User: The target is ribosomal-protein-S18p-alanine acetyltransferase from Euzebya.

Target sequence: MTAVTVRPMVPDHLPEVLAIEQAVQPQPWTEGLFLAELAEPTRAYRVALDPSGTVLGFGGILVAVDEMHVTTLATSADHLRRGIASHLMVELMDEALARGATAATLEVRTENHAAQRLYARFGFAPVGVRPGYYAATGEDALIMWAHDIDGADAARRLDGLRVASATARTATLEGAR

Starting antibody Fv, numbered sequentially along each chain: VH: QVQLVQSGAEVKKPGASVKVSCKASGYNFFFLEISWVRQAPGQGLEWMGVIFHFGNTQYAQKLQGRVTMTTDTSTSTAYMELRSLRSDDTAVYYCARYLGGSPSVWGQGTTVTVSS VL: DIQMTQSPSSLSASVGDRVTITCRASEDIYTVISWYQQKPGKAPKLLIYAADKLATGVPSRFSGSGSGTDFTLTISSLQPEDFATYYCQQLGKGNTFGQGTKLEIK

The predicted pose of the binder on its target:
């Protein structure tokens, strides 16, 4: 088990990011979409790296005014159960807070119970369903929100997850999505 | 703070159409999701439909084919058009944003009267 | 569309009473349910979201519970200002409302 470092995503990461994206996502993003996202000042994208610089996972957010949206989160199939998704989420939540977010939202497949449990640990709760959200498969999305993420209770929750994420780098964790 | 301001009262004849506007202010319009709810005099709340930020819609089954919901992101305005009006469409029409949880935001309501 | 069966349709209670209103969904809606209070001539006011989350500025005497298909709104000690009609709303498939519960205070 090796240390994981989270860094800003840059174009040099995209060959490995795209390989993960195409392997794990039902509707993979293109290289062009990733490049457009990296150029947008309202976005923040991160990669999780091993000590050799291999990409283990990635994630991103959009922050508009005071609301964060998780745009993507994925981990390599070869590195499942290493807490990569939790580690990325901690860093993305920290970035959203630094940008003034007071709430966070995401969409997740209604059948992806593992990802839903992960997001629930970060304070997200289900607030609605978008029928047929995933056009290629016809799957529904569960809309989840975390409110008051800049409050004291949320800060304690995130600190606990930061500690657990560091510990769980050697433990099994079900991946995002 | 998010505010939703609706267009004014309408009086219509049966068979006509009505289009109610709902302008959002103080909100990040990248996340504009607007639901429409109506309430006939002395009756309960009736969900009409929702339009999501990226333009897809979901309508109540009983209104399918008569209702169209749209947005104009450049003006942060949502629209609800109800066609082939009948006397039982007389109601107060609300726009609302409640799919983000707390806080829930409702427009002031638009009275639409359909009389023969 | 998912049907929401709300009960009772009306009730009378005294200040200080504990009041319970229920909603049953025709399908599993997880916890994606909201509860609203509406006074005459006003837009609905959110009380509870996500089944048990208290909305900002709502007094703690209001609480929600349930998951799946059976949901409850509770007012632990009724106050004079709680005279209103109450609605549940599911947000799972469509966003349908219960029929409403008119609460009269004696």
């Amino acid at each position: 088990m090796t240390a994981v470092t989270v860094r800003p995503m840059v174009p040099d990461h995209l060959p490995e990011v795209l390989a993960i994206e195409q392997a794990v996502q039902p509707q993979p993003w293109t290289e062009g979409l990733f490049l457009a996202e990296l150029a947008e000042p309202t976005r923040a994208y991160r990669v999780a790296l091993d000590p050799s610089g291999t990409v283990l996972g990635f994630g991103g957010i959009l922050v508009a005014v005071d609301e964060m949206h998780v745009t993507t989160l994925a981990t390599s199939a070869d590195h499942l159960r290493r807490g990569i998704a939790s580690h990325l989420m901690v860093e993305l939540m920290d970035e959203a807070l630094a940008r003034g977010a007071t709430a966070a939202t995401l969409e997740v497949r209604t059948e992806n119970h593992a990802a839903q449990r992960l997001y629930a640990r970060f304070g997200f709760a289900p607030v609605g369903v978008r029928p047929g959200y995933y056009a290629a498969t016809g799957e529904d999305a569960l809309i989840m929100w975390a409110h008051d993420i800049d409050g004291a209770d949320a800060a304690r929750r995130l600190d606990g997850l930061r500690v657990a994420s560091a510990t769980a780098r050697t433990a099994t964790l079900e991946g995002a999505r | 703070q998010v505010q939703l301001v609706q267009s004014g009262a309408e009086v219509k004849k049966p068979g006509a159409s009505v289009k109610v506007s709902c302008k959002a202010s103080g909100y990040n319009f990248f996340f504009l999701e607007i639901s429409w709810v109506r309430q006939a005099p002395g009756q309960g709340l009736e969900w009409m439909g929702v339009i999501f930020h990226f333009g897809n819609t979901q309508y109540a089954q009983k209104l399918q084919g008569r209702v169209t919901m749209t947005t104009d992101t450049s003006t942060s305005t949502a629209y609800m058009e109800l066609r082939s009006l009948r006397s039982d469409d007389t109601a107060v029409y609300y726009c609302a944003r409640y799919l983000g949880g707390s806080p829930s935001v409702w427009g002031q309501g638009t009275t639409v009267t359909v009389s023969s | 569309d998912i049907q929401m069966t709300q009960s009772p349709s009306s009730l009378s209670a005294s200040v200080g009473d504990r009041v319970t209103i229920t909603c049953r969904a025709s399908e599993d809606i997880y916890t994606v349910i909201s509860w609203y209070q509406q006074k005459p001539g006003k837009a609905p006011k959110l009380l509870i979201y996500a089944a048990d989350k208290l909305a900002t500025g709502v007094p703690s005497r209001f609480s929600g519970s349930g998951s799946g298909t059976d949901f409850t709104l509770t007012i632990s000690s009724l106050q004079p200002e709680d005279f209103a009609t109450y609605y549940c709303q599911q947000l799972g498939k469509g966003n349908t409302f219960g029929q409403g519960t008119k609460l009269e205070i004696k």

Expert: Nothing here has been assayed, so every structure and every effect on binding is a model's prediction.

User: What does heavy-chain F31H + F54M + light-chain L91E do?

Expert: Heavy-chain Phe31 rests on the target's Leu62 and His69, and Phe54 on its Tyr133. Light-chain Leu91 contacts target Val127 and pairs backbones with Val129. Computed binding goes down, and no reliable pose emerges. Losing hydrophobic contact may be responsible, but the mutations cannot be separated.

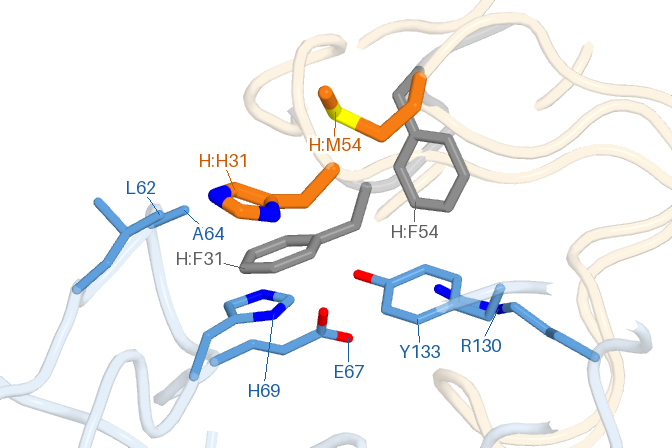
Heavy-chain F31H + F54M near target Leu62, His69 and Tyr133, with old side chains gray, new ones orange and target residues blue. Each close-up shows one of several predicted models, with close polar atoms joined by dashes; only those that persist from model to model count as bonds in the text.

User: And heavy-chain Y27R + F31Y + G101A?

Expert: Tyr27 only grazes target Glu67, Phe31 lies against Leu62 and His69, and Gly101 brushes His147. The modelled interface deteriorates sharply. The antibody cannot be placed with confidence, so there are no contacts to explain why.

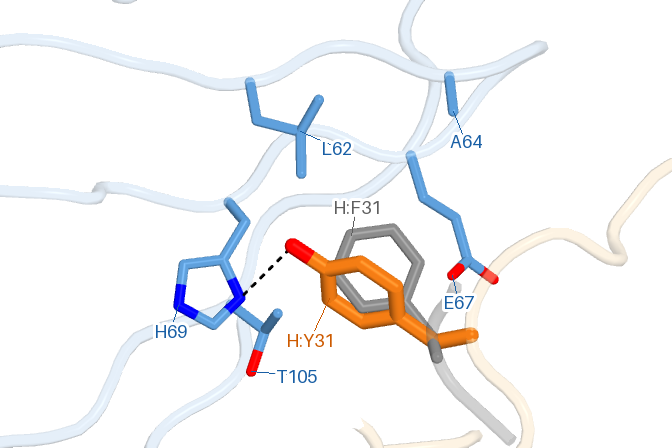
Heavy-chain F31Y near target Leu62, Ala64 and His69.

User: What about heavy-chain G100Y alone?

Expert: Gly100, in CDR-H3, hydrogen-bonds through its backbone to target His147. Computed binding goes down, leaving the pose uncertain. Perhaps the loop, in this parent sequence, cannot readily accommodate a large ring.

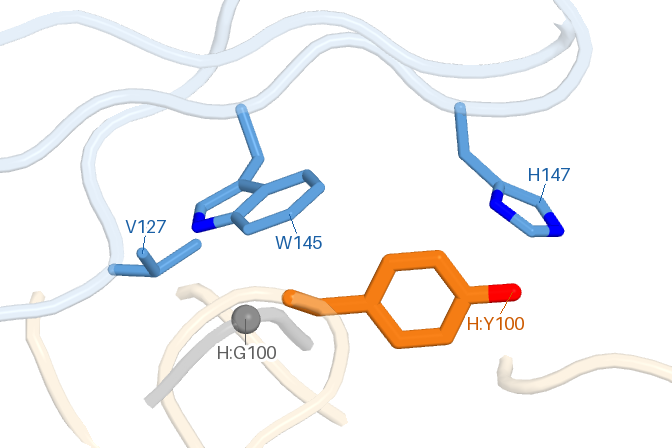
Heavy-chain G100Y beside target Trp145 and His147.

User: How does heavy-chain F31Y + L99E + light-chain G92R fare?

Expert: Besides Phe31 on target Leu62 and His69, this changes Leu99, which skims Val127, Ile143 and Trp145, and Gly92, which skims Val129. Computed binding stays about level, so the parent sequence stands. Arg92 settles against Val129, but Tyr31 only grazes Glu67, Glu99 finds no lasting partner, and heavy-chain Phe54 leaves Tyr133. Gains and losses may cancel.

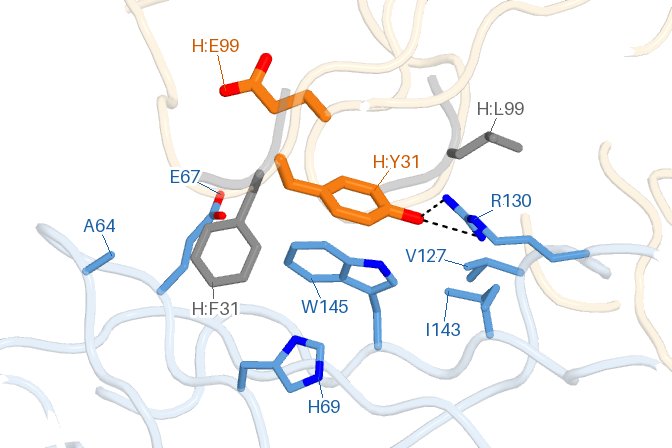
Heavy-chain F31Y + L99E near target Glu67, His69 and Trp145.

User: What happens with heavy-chain E33Y + L99F + light-chain G92Y?

Expert: Glu33 forms a salt bridge with target Arg130, while Leu99 and Gly92 make only their glancing contacts. Computed binding goes down steeply, with no dependable pose. Removing the acid that faces Arg130 is a plausible cause, although the added rings could also crowd the interface.

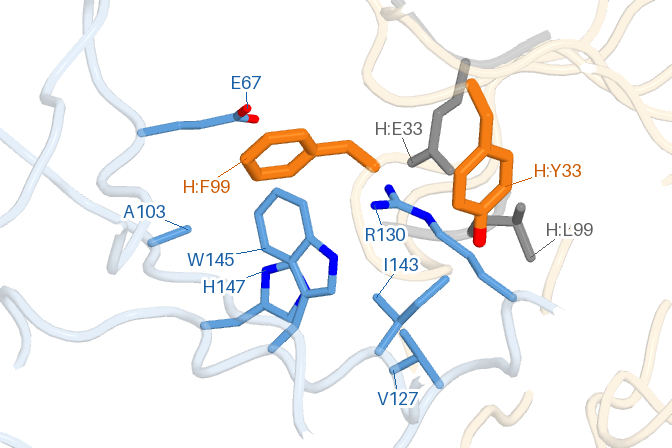
Heavy-chain L99F + E33Y, laid onto the earlier design's pose, near target Glu67, Arg130 and Trp145.

User: And heavy-chain F52D + H53R + L99R?

Expert: Phe52 leans on target Arg130, His53 has no stable contact, and Leu99 lightly touches Val127, Ile143 and Trp145. The modelled interface improves, and this variant becomes the parent sequence. Asp52 makes a salt bridge with Arg130. Arg53 pairs with Glu107 and hydrogen-bonds to His69, while Arg99 pairs with Glu67 and lies against Trp145. Heavy-chain Phe31 trades His69 for Ala64. Matching the target's charges probably helps, though no single mutation can take the credit.

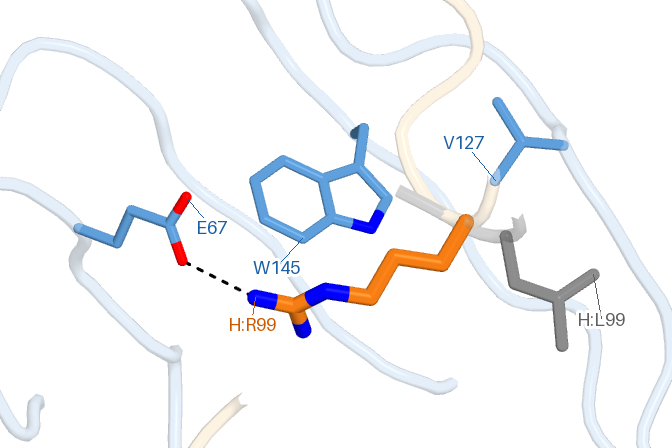
Heavy-chain L99R with target Glu67, Val127 and Trp145.

User: What does light-chain G94W do?

Expert: Gly94, in CDR-L3, has no consistent contact with the target. Computed binding goes down. Trp94 finds no partner either. Light-chain Lys93 reaches target Pro131, but Leu91 comes off Val127, and heavy-chain Gly100 loses its hydrogen bond to His147. The bulk seems to disturb other contacts without adding its own.

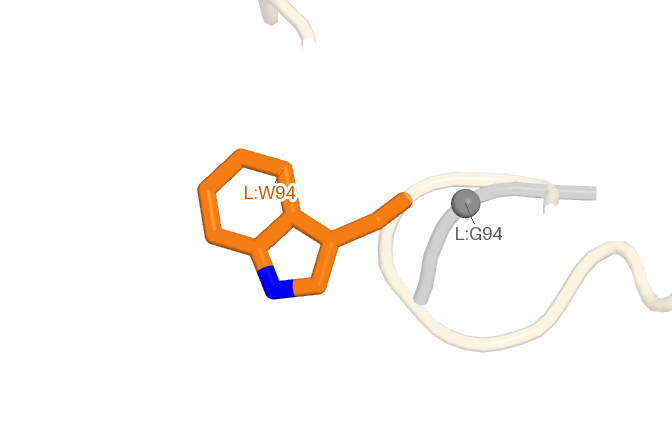
Light-chain G94W, with no target residue near enough to draw.

User: What about heavy-chain G100Y + light-chain V32F + G94W?

Expert: Gly100 has its backbone bond to target His147, Val32 covers Pro126, Val127 and Gly128, and Gly94 is unengaged. Computed binding goes up, and all three mutations enter the parent sequence. Tyr100 lies against Trp145 and His147, Phe32 extends its reach to Val129 and Leu142, and Trp94 meets Pro131. Light-chain Lys93 also contacts Pro131, though Leu91 leaves Val127. Heavy-chain Asp52 hydrogen-bonds to Tyr133, and Gln58 to the Pro131 backbone.

G100Y and G94W each lowered computed binding alone, the former in an earlier parent sequence. Phe32 may supply the gain or help the other rings seat, but it is never tested alone.

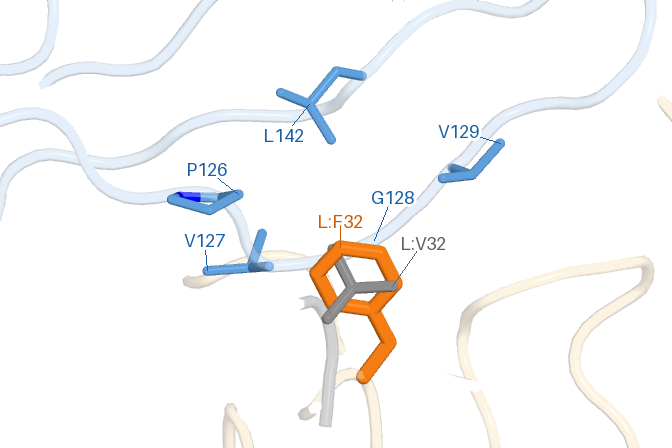
Light-chain V32F with target Pro126 through Val129 and Leu142.

User: How does heavy-chain F31Y fare by itself?

Expert: By now Phe31, in CDR-H1, only brushes target Ala64. The modelled interface improves, and the mutation is carried forward. Tyr31 fits against Thr42, Leu62 and Ala64. Elsewhere in the heavy chain, Arg53 pairs with target Glu67, Arg97 with Asp66, and Phe54 reaches His69. Asp52 loses its bond to Tyr133, Arg99 its packing against Glu67, and Tyr100 its contact with Trp145.

A ring tipped with a hydroxyl plausibly suits this partly polar patch. Earlier variants containing F31Y showed no gain, so its companions or the surrounding sequence evidently matter.

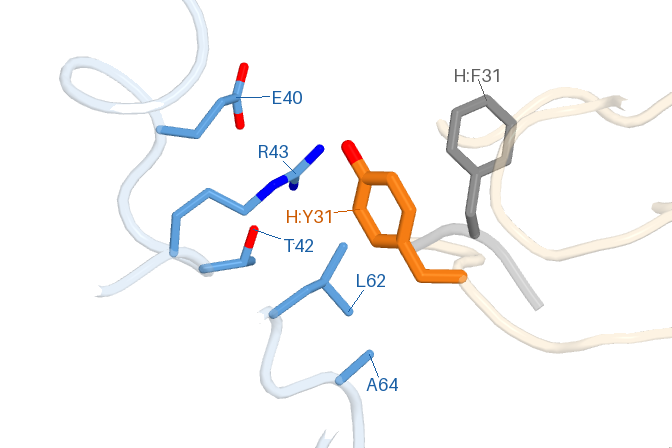
Heavy-chain F31Y with target Thr42, Leu62 and Ala64.

User: And heavy-chain G101A?

Expert: Gly101 lightly touches target Val127 and Trp145. Computed binding goes down by a wide margin. Ala101 contacts Val127 and Ile143, and Tyr100 regains Trp145. However, heavy-chain Val2 leaves target Val65, Arg53 loses its salt bridge to Glu67, and Phe54 leaves His69. Even a methyl group may wedge the surfaces apart, or the loop may need glycine's flexibility.

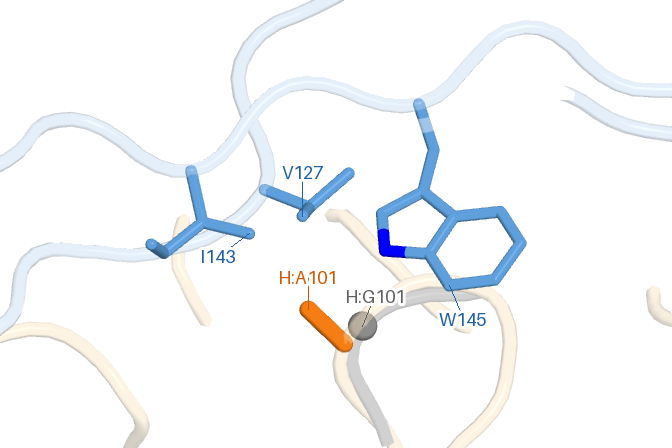
Heavy-chain G101A with target Val127, Ile143 and Trp145.

User: What happens with heavy-chain F29L + G101L + light-chain F32I?

Expert: Phe29 rests on target Thr42, Gly101 skims Val127 and Trp145, and Phe32 spans Pro126 through Val129 plus Leu142. The modelled interface deteriorates severely, and no trustworthy pose remains. Every variant replacing Gly101 does much worse, making it a likely culprit, though the lost rings may contribute.

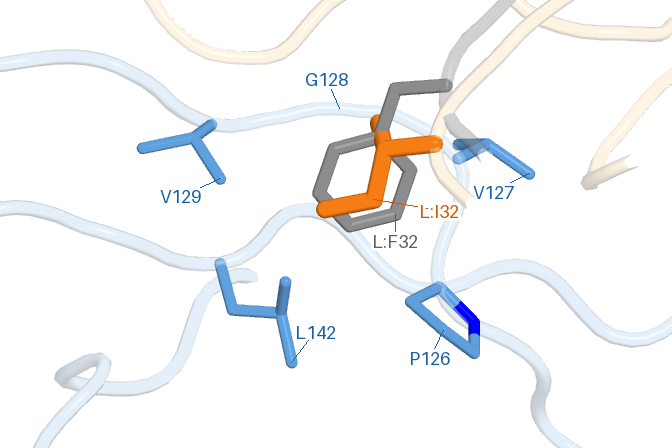
Light-chain F32I with target Pro126 through Val129 and Leu142.

User: What about heavy-chain E33D + Y98D + Y100I?

Expert: Glu33 pairs with target Arg130, Tyr98 grazes Glu67 and Trp145, and Tyr100 lies on His147. Computed binding goes down. The antibody shifts position, with Asp33 and Asp98 both pairing with Arg130. Ile100 contacts Val127, Gly128 and Ile143 and makes a backbone hydrogen bond to Trp145. Heavy-chain Arg53 loses Glu67 and His69, and Phe54 also leaves His69. The shift apparently costs more on that side than it gains around Val127.

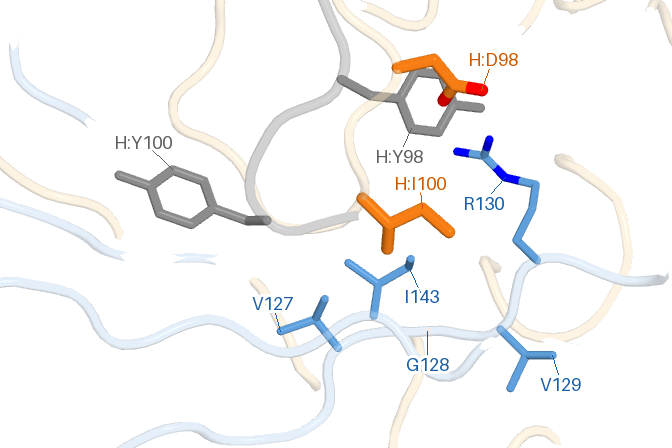
Heavy-chain Y100I + Y98D, with the old binder laid onto the new pose, near target Val127, Arg130 and Ile143.

User: And heavy-chain D52S + Y100N + light-chain K93H?

Expert: Asp52 now just brushes target Tyr133, Tyr100 contacts His147, and Lys93 rests on Pro131. The modelled interface deteriorates. Ser52 sits against Tyr133, Asn100 touches and hydrogen-bonds to His147, and His93 keeps Pro131. These contacts do not explain the decline, though losing the ring or the charges might.

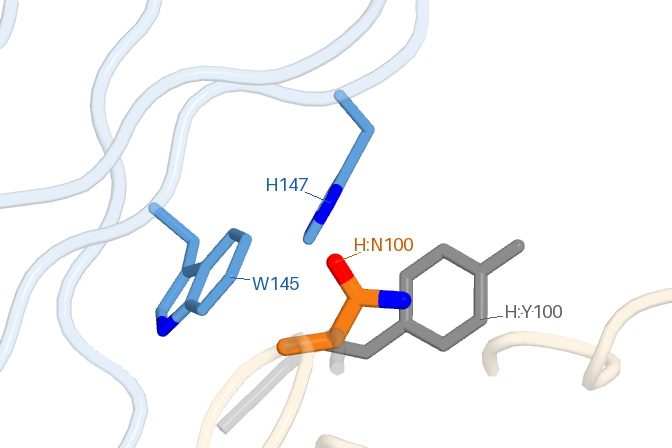
Heavy-chain Y100N with target Trp145 and His147.

User: What does heavy-chain Y27K + L32I + light-chain Y30F do?

Expert: Tyr27 and Leu32 both lean on target Val65, and Tyr30 grazes Pro126. Computed binding is essentially unchanged, and the parent sequence stays. Lys27 and Ile32 only skim Val65, Phe30 still grazes Pro126, and heavy-chain Tyr100 picks up Trp145. These positions appear fairly tolerant.

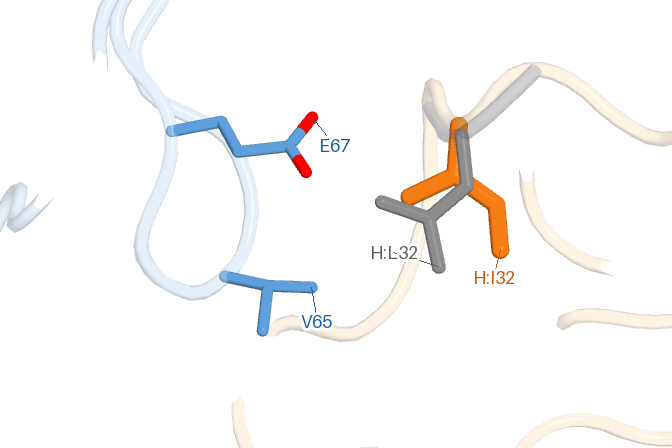
Heavy-chain L32I with target Val65 and Glu67.

User: How does heavy-chain Y98D + light-chain K53N + G92Q fare?

Expert: Tyr98 has faint contact with target Glu67 and Trp145, Lys53 has no regular partner, and Gly92 skims Val129. Computed binding goes up, and the mutations are kept. Asp98 forms a salt bridge with Arg130, Asn53 brushes His147, Gln92 brushes Val129 and Pro131, and heavy-chain Tyr100 regains Trp145. The salt bridge is the most evident explanation, but Y98D is never isolated, and it also appeared in the variant that shifted and did worse.

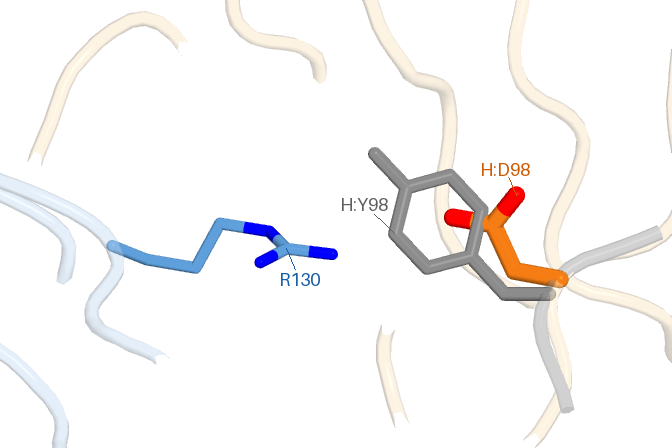
Heavy-chain Y98D with target Arg130.

User: Which design is best overall?

Expert: That last variant, whose confidently modelled interface is far better than the starting one. It carries heavy-chain F31Y + F52D + H53R + Y98D + L99R + G100Y and light-chain V32F + K53N + G92Q + G94W.

Final sequence: VH: QVQLVQSGAEVKKPGASVKVSCKASGYNFFYLEISWVRQAPGQGLEWMGVIDRFGNTQYAQKLQGRVTMTTDTSTSTAYMELRSLRSDDTAVYYCARDRYGSPSVWGQGTTVTVSS VL: DIQMTQSPSSLSASVGDRVTITCRASEDIYTFISWYQQKPGKAPKLLIYAADNLATGVPSRFSGSGSGTDFTLTISSLQPEDFATYYCQQLQKWNTFGQGTKLEIK

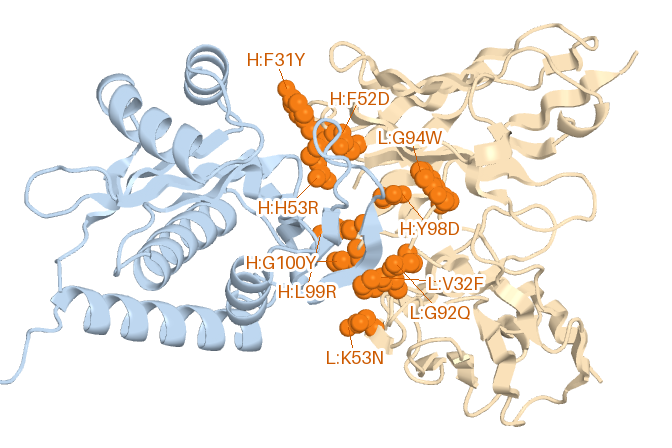
The whole final complex, with the target pale blue, the binder pale orange and side chains that differ from the start as orange spheres.

User: What does this target want from a binder?

Expert: The predictions favor complementary charges with aromatic packing around them. Heavy-chain Glu33 and Asp98 provide acids for target Arg130, while heavy-chain Arg53, Arg97 and Arg99 meet the acidic patch at Asp66 and Glu67.

Rings are favored at heavy-chain Tyr31 against target Leu62 and Ala64, Phe54 against Leu62, His69 and Thr71, and Tyr100 against Trp145 and His147. In the light chain, Phe32 covers the target's Pro126 to Val129 stretch and Leu142, Trp94 rests on Pro131, and Leu91 pairs backbones with Val129. Most of these residues were changed only in groups, so their individual worth is uncertain.

The predictions argue most clearly against replacing heavy-chain Gly101. They also discourage adding bulk without regard to the rest of the interface, and gaining local contacts at the expense of those to target Glu67 and His69.